# Fitting a minibinder to the charged strands and aromatic patch of EXLDI protein

This site on EXLDI protein poses two chemical problems at once. Its strands carry a mixture of acidic and basic side chains, which are costly to pull out of water without a polar partner. Next door, a loop and a helix display tyrosines, a tryptophan and a leucine. Our 92-residue minibinder, with a short N-terminal strand and three helices, has to span both surfaces.

Target sequence: MYYKRVELKVTNQGIHEHKIFQGVKIFSRSKLSKDQKSILTQKIYLTPKQNIVYYQRTDVNYDQNWQHKKDYYELAYDQLDREIVFKVCQDFDELCPFLESELLEKLKEKQAAGKFFEKLDI

Starting binder: NDDDLDDDLAFLKRRVRFFKRVAEDDPKKNSDIKEKLDFAEALLIKVKDLIKIYKGIPDNDDEEKKKIRKQLEKYKKEFKEIVEELIEKIDQ

Here is the predicted structure of the unmutated complex.
Amino acid sequence: MYYKRVELKVTNQGIHEHKIFQGVKIFSRSKLSKDQKSILTQKIYLTPKQNIVYYQRTDVNYDQNWQHKKDYYELAYDQLDREIVFKVCQDFDELCPFLESELLEKLKEKQAAGKFFEKLDI
Amino acid sequence: NDDDLDDDLAFLKRRVRFFKRVAEDDPKKNSDIKEKLDFAEALLIKVKDLIKIYKGIPDNDDEEKKKIRKQLEKYKKEFKEIVEELIEKIDQ
Repeated sequence: MYYKRVELKVTNQGIHEHKIFQGVKIFSRSKLSKDQKSILTQKIYLTPKQNIVYYQRTDVNYDQNWQHKKDYYELAYDQLDREIVFKVCQDFDELCPFLESELLEKLKEKQAAGKFFEKLDI
Repeated sequence: NDDDLDDDLAFLKRRVRFFKRVAEDDPKKNSDIKEKLDFAEALLIKVKDLIKIYKGIPDNDDEEKKKIRKQLEKYKKEFKEIVEELIEKIDQ
């Protein structure tokens, strides 16, 4: 078991919180929003008590070719803290608002099989 | 060990890349903003190096981790100032 200190900064309406916990990251993905204007980063951790920690952040996609580049380069730096989701839950089904069902089923299968942690003799 | 610092670095890199493309699309603006872009790139290297140091700090050394995070926040504020100057120069 390789639980490590995780610290995540969560900002909502200018209020800054630091979420500090012992965890292991079991899922990480970054993808473009439907309109390609944002990059959605999603992370899932397991804790020693077997809680599930979901973290989601949205960043402006400055790599996109914007029609009005001036409007987008004036976006405040602190916008990267604007849409952070932080949720602690007991099962993967509580993440259905955020993740597709096929992924959730795969994560549940890995949890039931005990396959998040494998000690290899190599 | 702290995954949000890598996301912060990726965001800063994308912001610098955006301004580099603005400069490439207009050579007159390139000469006006090159010094500030060079400062921004140097700052990215400092941020990257501090994140590397942070990841090497033992998990039980909260005081050293806190010290590094404070320095990273100072660099982020400095980056914000550089971006504000870049926007001002581009709008001229």

All structures and changes in binding described here come from computation, not experiment. Mutations are always in the binder, and each mutant is built from and compared with the current lead, the best design up to that point.

## Helix 1 and the target's loop

N1F+R21V scores far below the starting design. Binder Arg21, in helix 1, forms a salt bridge with target Asp63 and a hydrogen bond to the backbone of target Tyr62. Valine can do neither and rests against target Trp66 instead. At the binder's N-terminus, phenylalanine only grazes the target, as asparagine does. The lost polar contacts or a poorly buried ring could be costly, but the pair leaves the cause open.

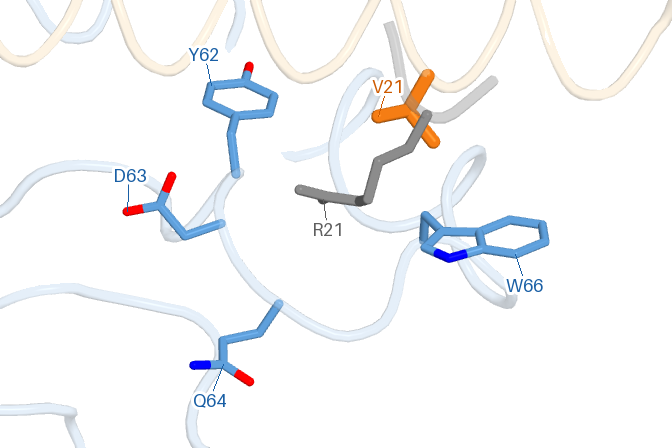
R21V near target Tyr62, Asp63, Gln64 and Trp66, with the old side chain gray, the new one orange and target residues blue. The close-ups each come from a single predicted structure, whose polar contacts are dashed; only those that persist from model to model count as bonds in the text.

F18E+F19M also brings a large predicted loss. Binder Phe18 nestles among target Tyr62, Trp66 and Tyr73, while its helix 1 neighbor Phe19 has no consistent partner. The mutant cannot be placed reliably on the target, so its contacts are unknown. A likely problem is the carboxylate, which would have to shed water to sit among those rings.

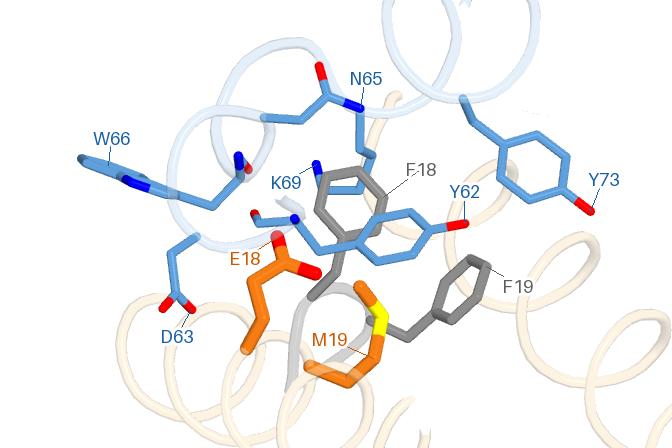
F18E+F19M beside target Tyr62, Trp66 and Tyr73.

D8A+D25R is strongly disfavored by the calculation, and again the binding geometry is uncertain. Alanine removes the charge that pairs binder Asp8 with target Arg57. Binder Asp25, farther along helix 1, has no stable contact to lose. The missing salt bridge is the more obvious suspect, although the charge reversal may contribute. The starting design remains the current lead.

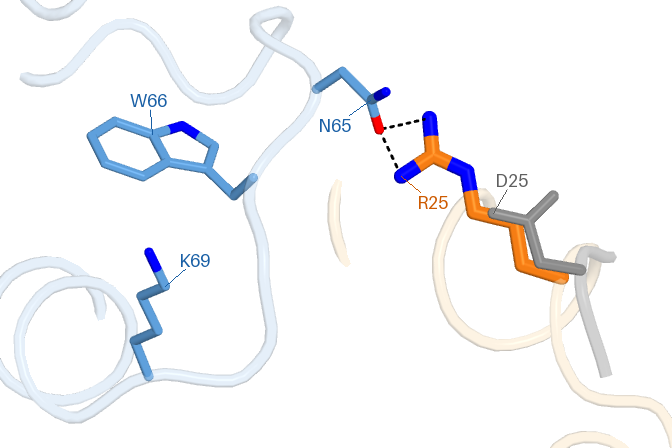
D25R with target Asn65, Trp66 and Lys69.

## Around target Glu7 and the tyrosine patch

R69H+F79L is expected to help, and it becomes the current lead. Binder Arg69, in helix 3, makes a salt bridge with target Glu7 and a hydrogen bond to its backbone. Histidine gives up the salt bridge but still hydrogen-bonds to that glutamate, and it also leans on target His18. Binder position 79 has no lasting target contact with either side chain, so any effect there is probably indirect. Elsewhere, binder Glu84 meets target Tyr77, while binder Arg15 loses hydrogen bonds. These mixed changes do not clearly explain the gain.

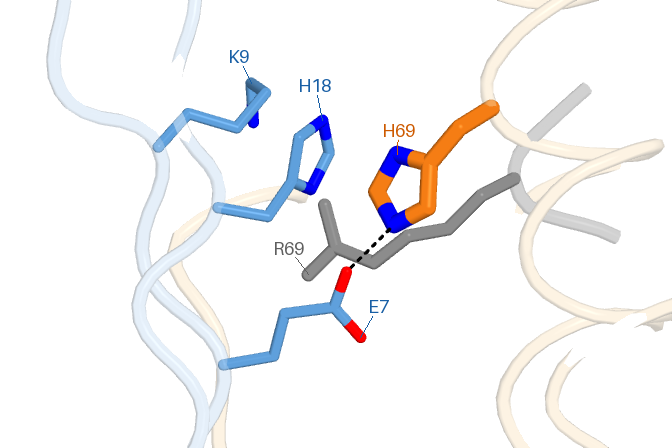
R69H with target Glu7, Lys9 and His18.

N1F+F18L is predicted to be highly deleterious. In the current lead, binder Phe18 lies against target Tyr62 and Tyr72, while binder Asn1 hardly engages the target. No dependable arrangement emerges for the mutant. Leucine is hydrophobic but lacks a broad, flat face, which may matter between tyrosines. N1F has now appeared in two poor mutants, however, and could share the blame.

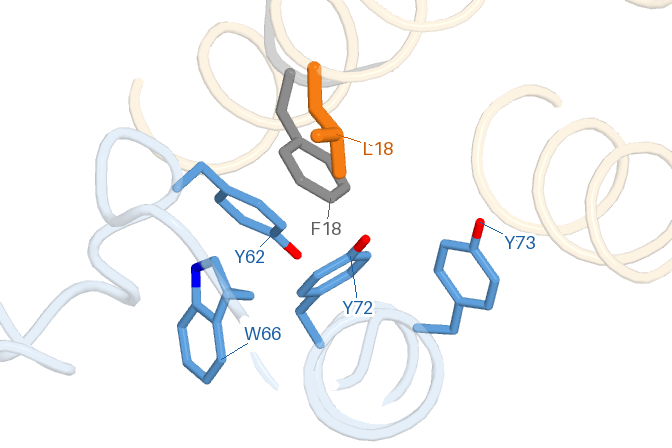
F18L, overlaid on the earlier design's pose, among target Tyr62, Trp66, Tyr72 and Tyr73.

L5F+F19Y scores far below the current lead. Both sites are in helix 1, where binder Leu5 brushes target Lys9 and binder Phe19 now touches target Tyr73. One mutation adds bulk near the target's strands, and the other adds a hydroxyl that needs water or a partner. Either might disturb the fit, but the mutant's placement is too uncertain to tell.

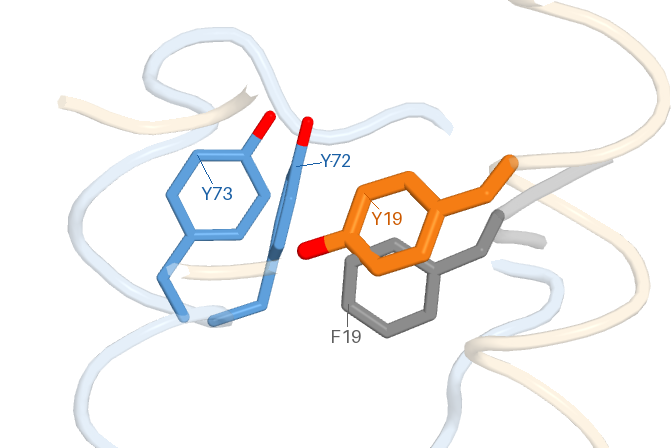
F19Y, overlaid on the earlier design's pose, next to target Tyr72 and Tyr73.

F18R+Y54F is expected to hurt badly, and it too yields no trustworthy model of the complex. Arginine puts a charge where the binder's ring meets target Tyr62 and Tyr72. In helix 2, binder Tyr54 loses the hydroxyl that hydrogen-bonds to target Arg5 and Glu7. Acidic, aliphatic and basic replacements of binder Phe18 have all accompanied large losses, suggesting that the ring matters, though none is tested alone.

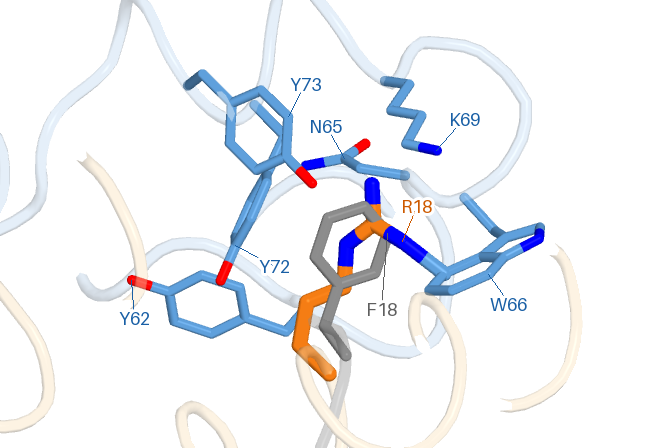
F18R near target Tyr62, Trp66, Tyr72 and Tyr73.

## Along helices 1 and 3

F11L+K65H is predicted to be roughly neutral and is not carried forward. Leucine at binder position 11 keeps phenylalanine's contacts with target Asp59 and Tyr62 but no longer reaches target Gln79. In helix 3, binder Lys65 holds a positive charge close to target Arg5, and the mostly uncharged histidine replaces that pairing with a hydrogen bond. Both mutations may be harmless, or a loss at one may cancel a gain at the other.

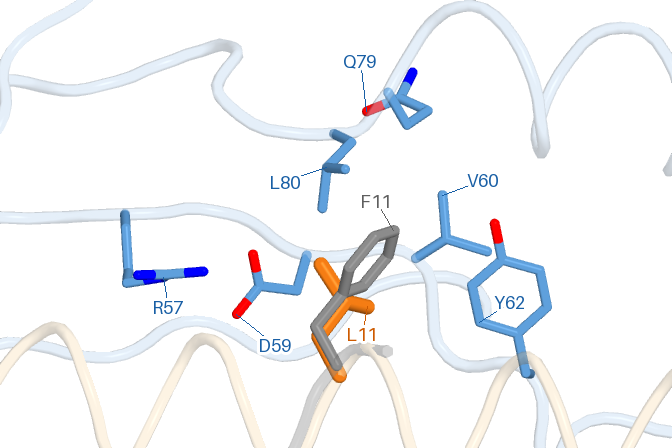
F11L with target Arg57, Asp59, Tyr62 and Gln79.

For R15K+E73I, the result is a large predicted loss. Binder Arg15 lies against target Tyr62 and Gln79, and lysine actually adds hydrogen bonds, to target Tyr62 and the backbone of target Ala76 and Asp78. Isoleucine gives up binder Glu73's faint contact with target Lys9. These local changes explain little. The cost may lie farther away, where binder Tyr54 loses its hydrogen bond to target Glu7 and binder Asp62 loses its salt bridge with target Arg5.

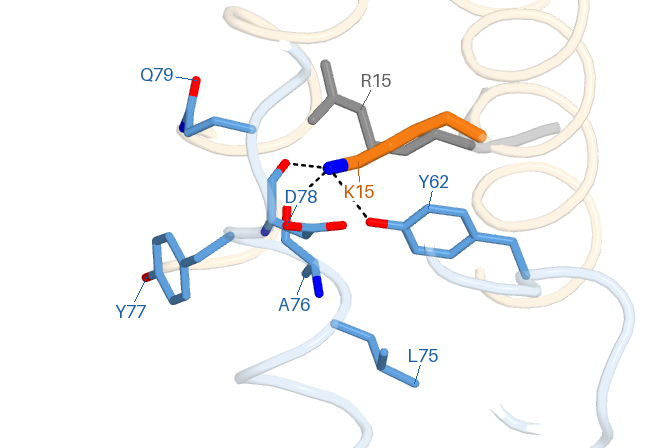
R15K beside target Tyr62, Ala76, Asp78 and Gln79.

The calculation strongly disfavors K80M+I87L. In helix 3, binder Lys80 runs along target Tyr77 and hydrogen-bonds to its backbone, while binder Ile87 touches target Tyr73 and Tyr77. Methionine's side chain cannot donate that bond, and leucine branches at a different point from isoleucine. Both are only possible explanations, since the mutant settles into no convincing position.

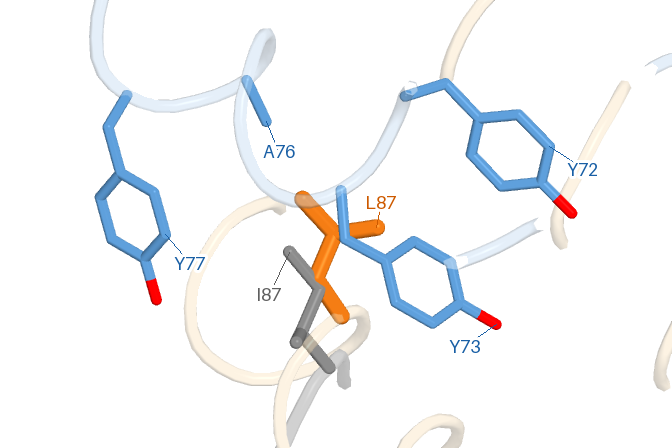
I87L, overlaid on the earlier design's pose, with target Tyr72, Tyr73, Ala76 and Tyr77.

H69R+I87V scores above the current lead and takes its place. Arginine returns to binder position 69, restoring the salt bridge and backbone hydrogen bond with target Glu7 while keeping contact with target His18. At binder position 87, the smaller valine leaves target Tyr77 and fits against target Tyr72, Tyr73 and Ala76. Binder Phe18 and Phe19 both pick up target Leu75. Better charge pairing, a snugger hydrophobic cluster or both could account for the gain. The design now carries F79L+I87V relative to the start.

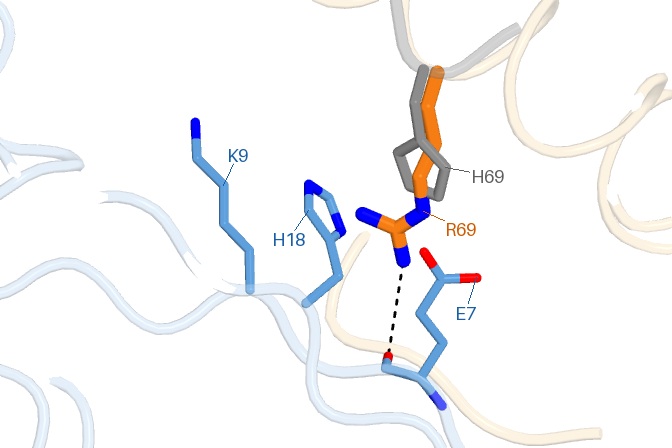
H69R with target Glu7, Lys9 and His18.

R21G+R69D is predicted to be very deleterious. Aspartate at binder position 69 finds a salt bridge with target Lys9 but abandons target Glu7 and His18, plausibly because it is short and repelled by the glutamate. Binder Arg21 by now only skims target Tyr62, so glycine sacrifices little direct contact, though it may loosen helix 1. Binder Phe18 also loses target Leu75, and binder Phe19 loses target Tyr72.

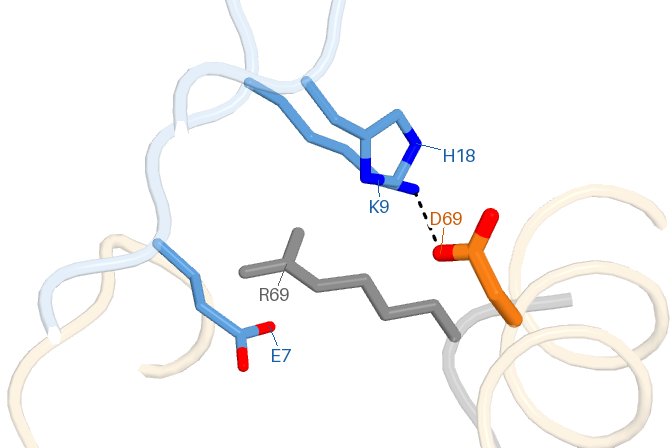
R69D near target Glu7, Lys9 and His18.

## The target's strands and the binder's N-terminus

A large predicted loss follows from F11L+R69F, with no reliable picture of the complex. Phenylalanine offers neither the charge nor the hydrogen-bond donors that binder Arg69 presents to target Glu7. Leucine trims the binder side chain that covers target Asp59, Tyr62 and Gln79. Because F11L appears in an earlier neutral mutant, suspicion falls mainly on R69F, although the backgrounds differ.

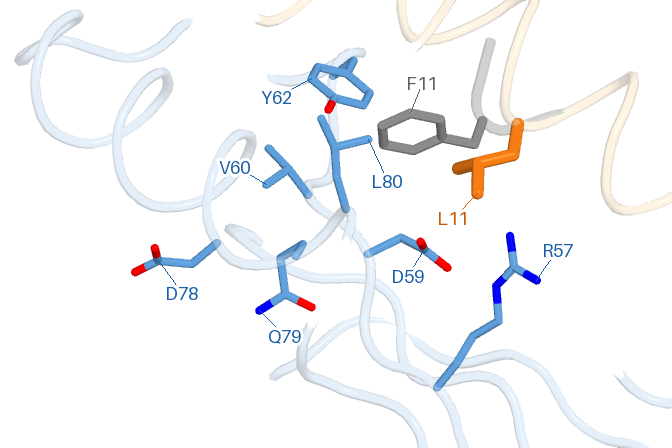
F11L among target Arg57, Asp59, Tyr62, Gln79 and Leu80.

D4N+V87T is expected to hurt considerably. In the loop after the binder's strand, asparagine preserves Asp4's contacts with target Leu8 and the backbone of target Lys9, and it adds a hydrogen bond to target Tyr55. Threonine at binder position 87 keeps target Tyr73 but loses target Tyr72 and Ala76, and binder Phe18 and Phe19 shed contacts too. Threonine is close to valine in shape, so its hydroxyl may be unwelcome in this cluster. Removing the charge at binder position 4 could also matter.

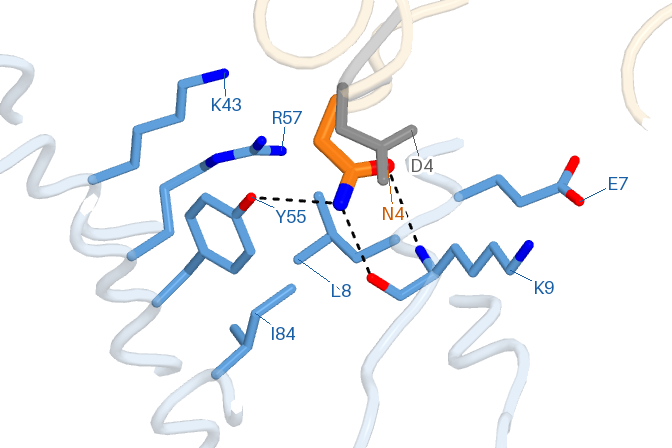
D4N with target Leu8, Lys9, Lys43, Tyr55 and Arg57.

N1S+K65H is predicted to be beneficial, and both mutations are kept. Serine touches target Arg5, just as binder Asn1 does. Histidine also stays against that arginine, but without the like charge of binder Lys65, and binder Asp59 gains a hydrogen bond to the arginine's backbone. Relief of repulsion is a reasonable reading. The earlier neutral result with K65H would fit if F11L offset it, but N1S may also deserve credit.

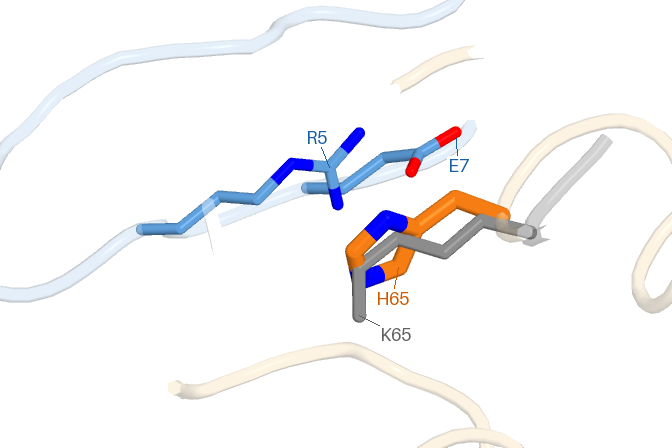
K65H beside target Arg5 and Glu7.

D2E+E88A scores about level with the current lead, which stays unchanged. Glutamate reproduces the main interactions of binder Asp2: backbone pairing with target Arg5 and Glu7, a salt bridge with target Lys25 and a hydrogen bond to target Tyr45. Its binder neighbors Ser1 and Asp3 do lose contacts. Alanine removes the hydrogen bond and packing between binder Glu88 and target Tyr77, which appear dispensable in this combination.

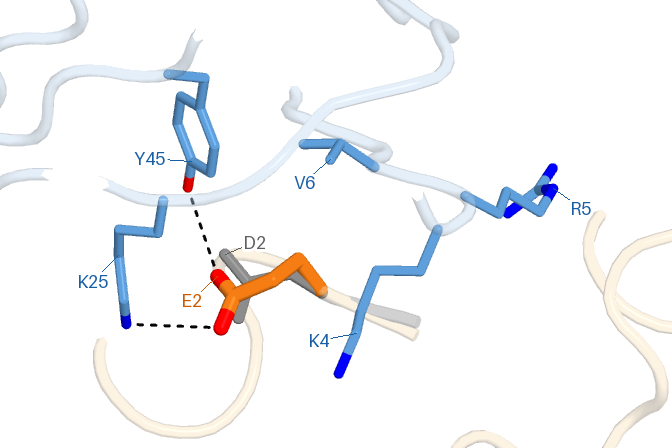
D2E with target Arg5, Val6, Lys25 and Tyr45.

## The whole interface

The best design carries N1S+K65H+F79L+I87V. It scores far above the start, and its interface is modelled with confidence.

Final binder: SDDDLDDDLAFLKRRVRFFKRVAEDDPKKNSDIKEKLDFAEALLIKVKDLIKIYKGIPDNDDEEHKKIRKQLEKYKKELKEIVEELVEKIDQ

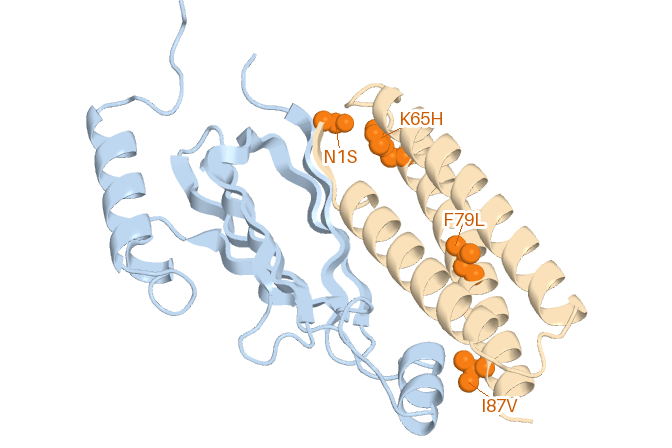
The final complex, with the target pale blue, the binder pale orange and side chains that differ from the start as orange spheres.

Along the target's strands, the predictions favor backbone pairing supported by matched polar side chains. Binder position 2 accepts either acid opposite target Lys25. Binder position 69 does best with a hydrogen-bond donor for target Glu7: arginine and histidine both appear in improved designs, whereas aspartate and phenylalanine accompany large losses. Around target Arg5, the favored binder offers the hydroxyl of Tyr54, the charge of Asp62 and histidine in place of Lys65. It also keeps its Asp8 opposite target Arg57.

On the aromatic patch, the predictions favor phenylalanine at binder positions 18 and 19, a compact nonpolar valine at 87, and retention of binder Arg15 and Lys80. Binder position 11 carries phenylalanine, with leucine tolerated in one pairing. Since every mutation comes with a partner, these preferences are inferences. They argue against replacing the ring at position 18, adding hydroxyls to the hydrophobic cluster, or stripping the polar partners from the target's charged strands.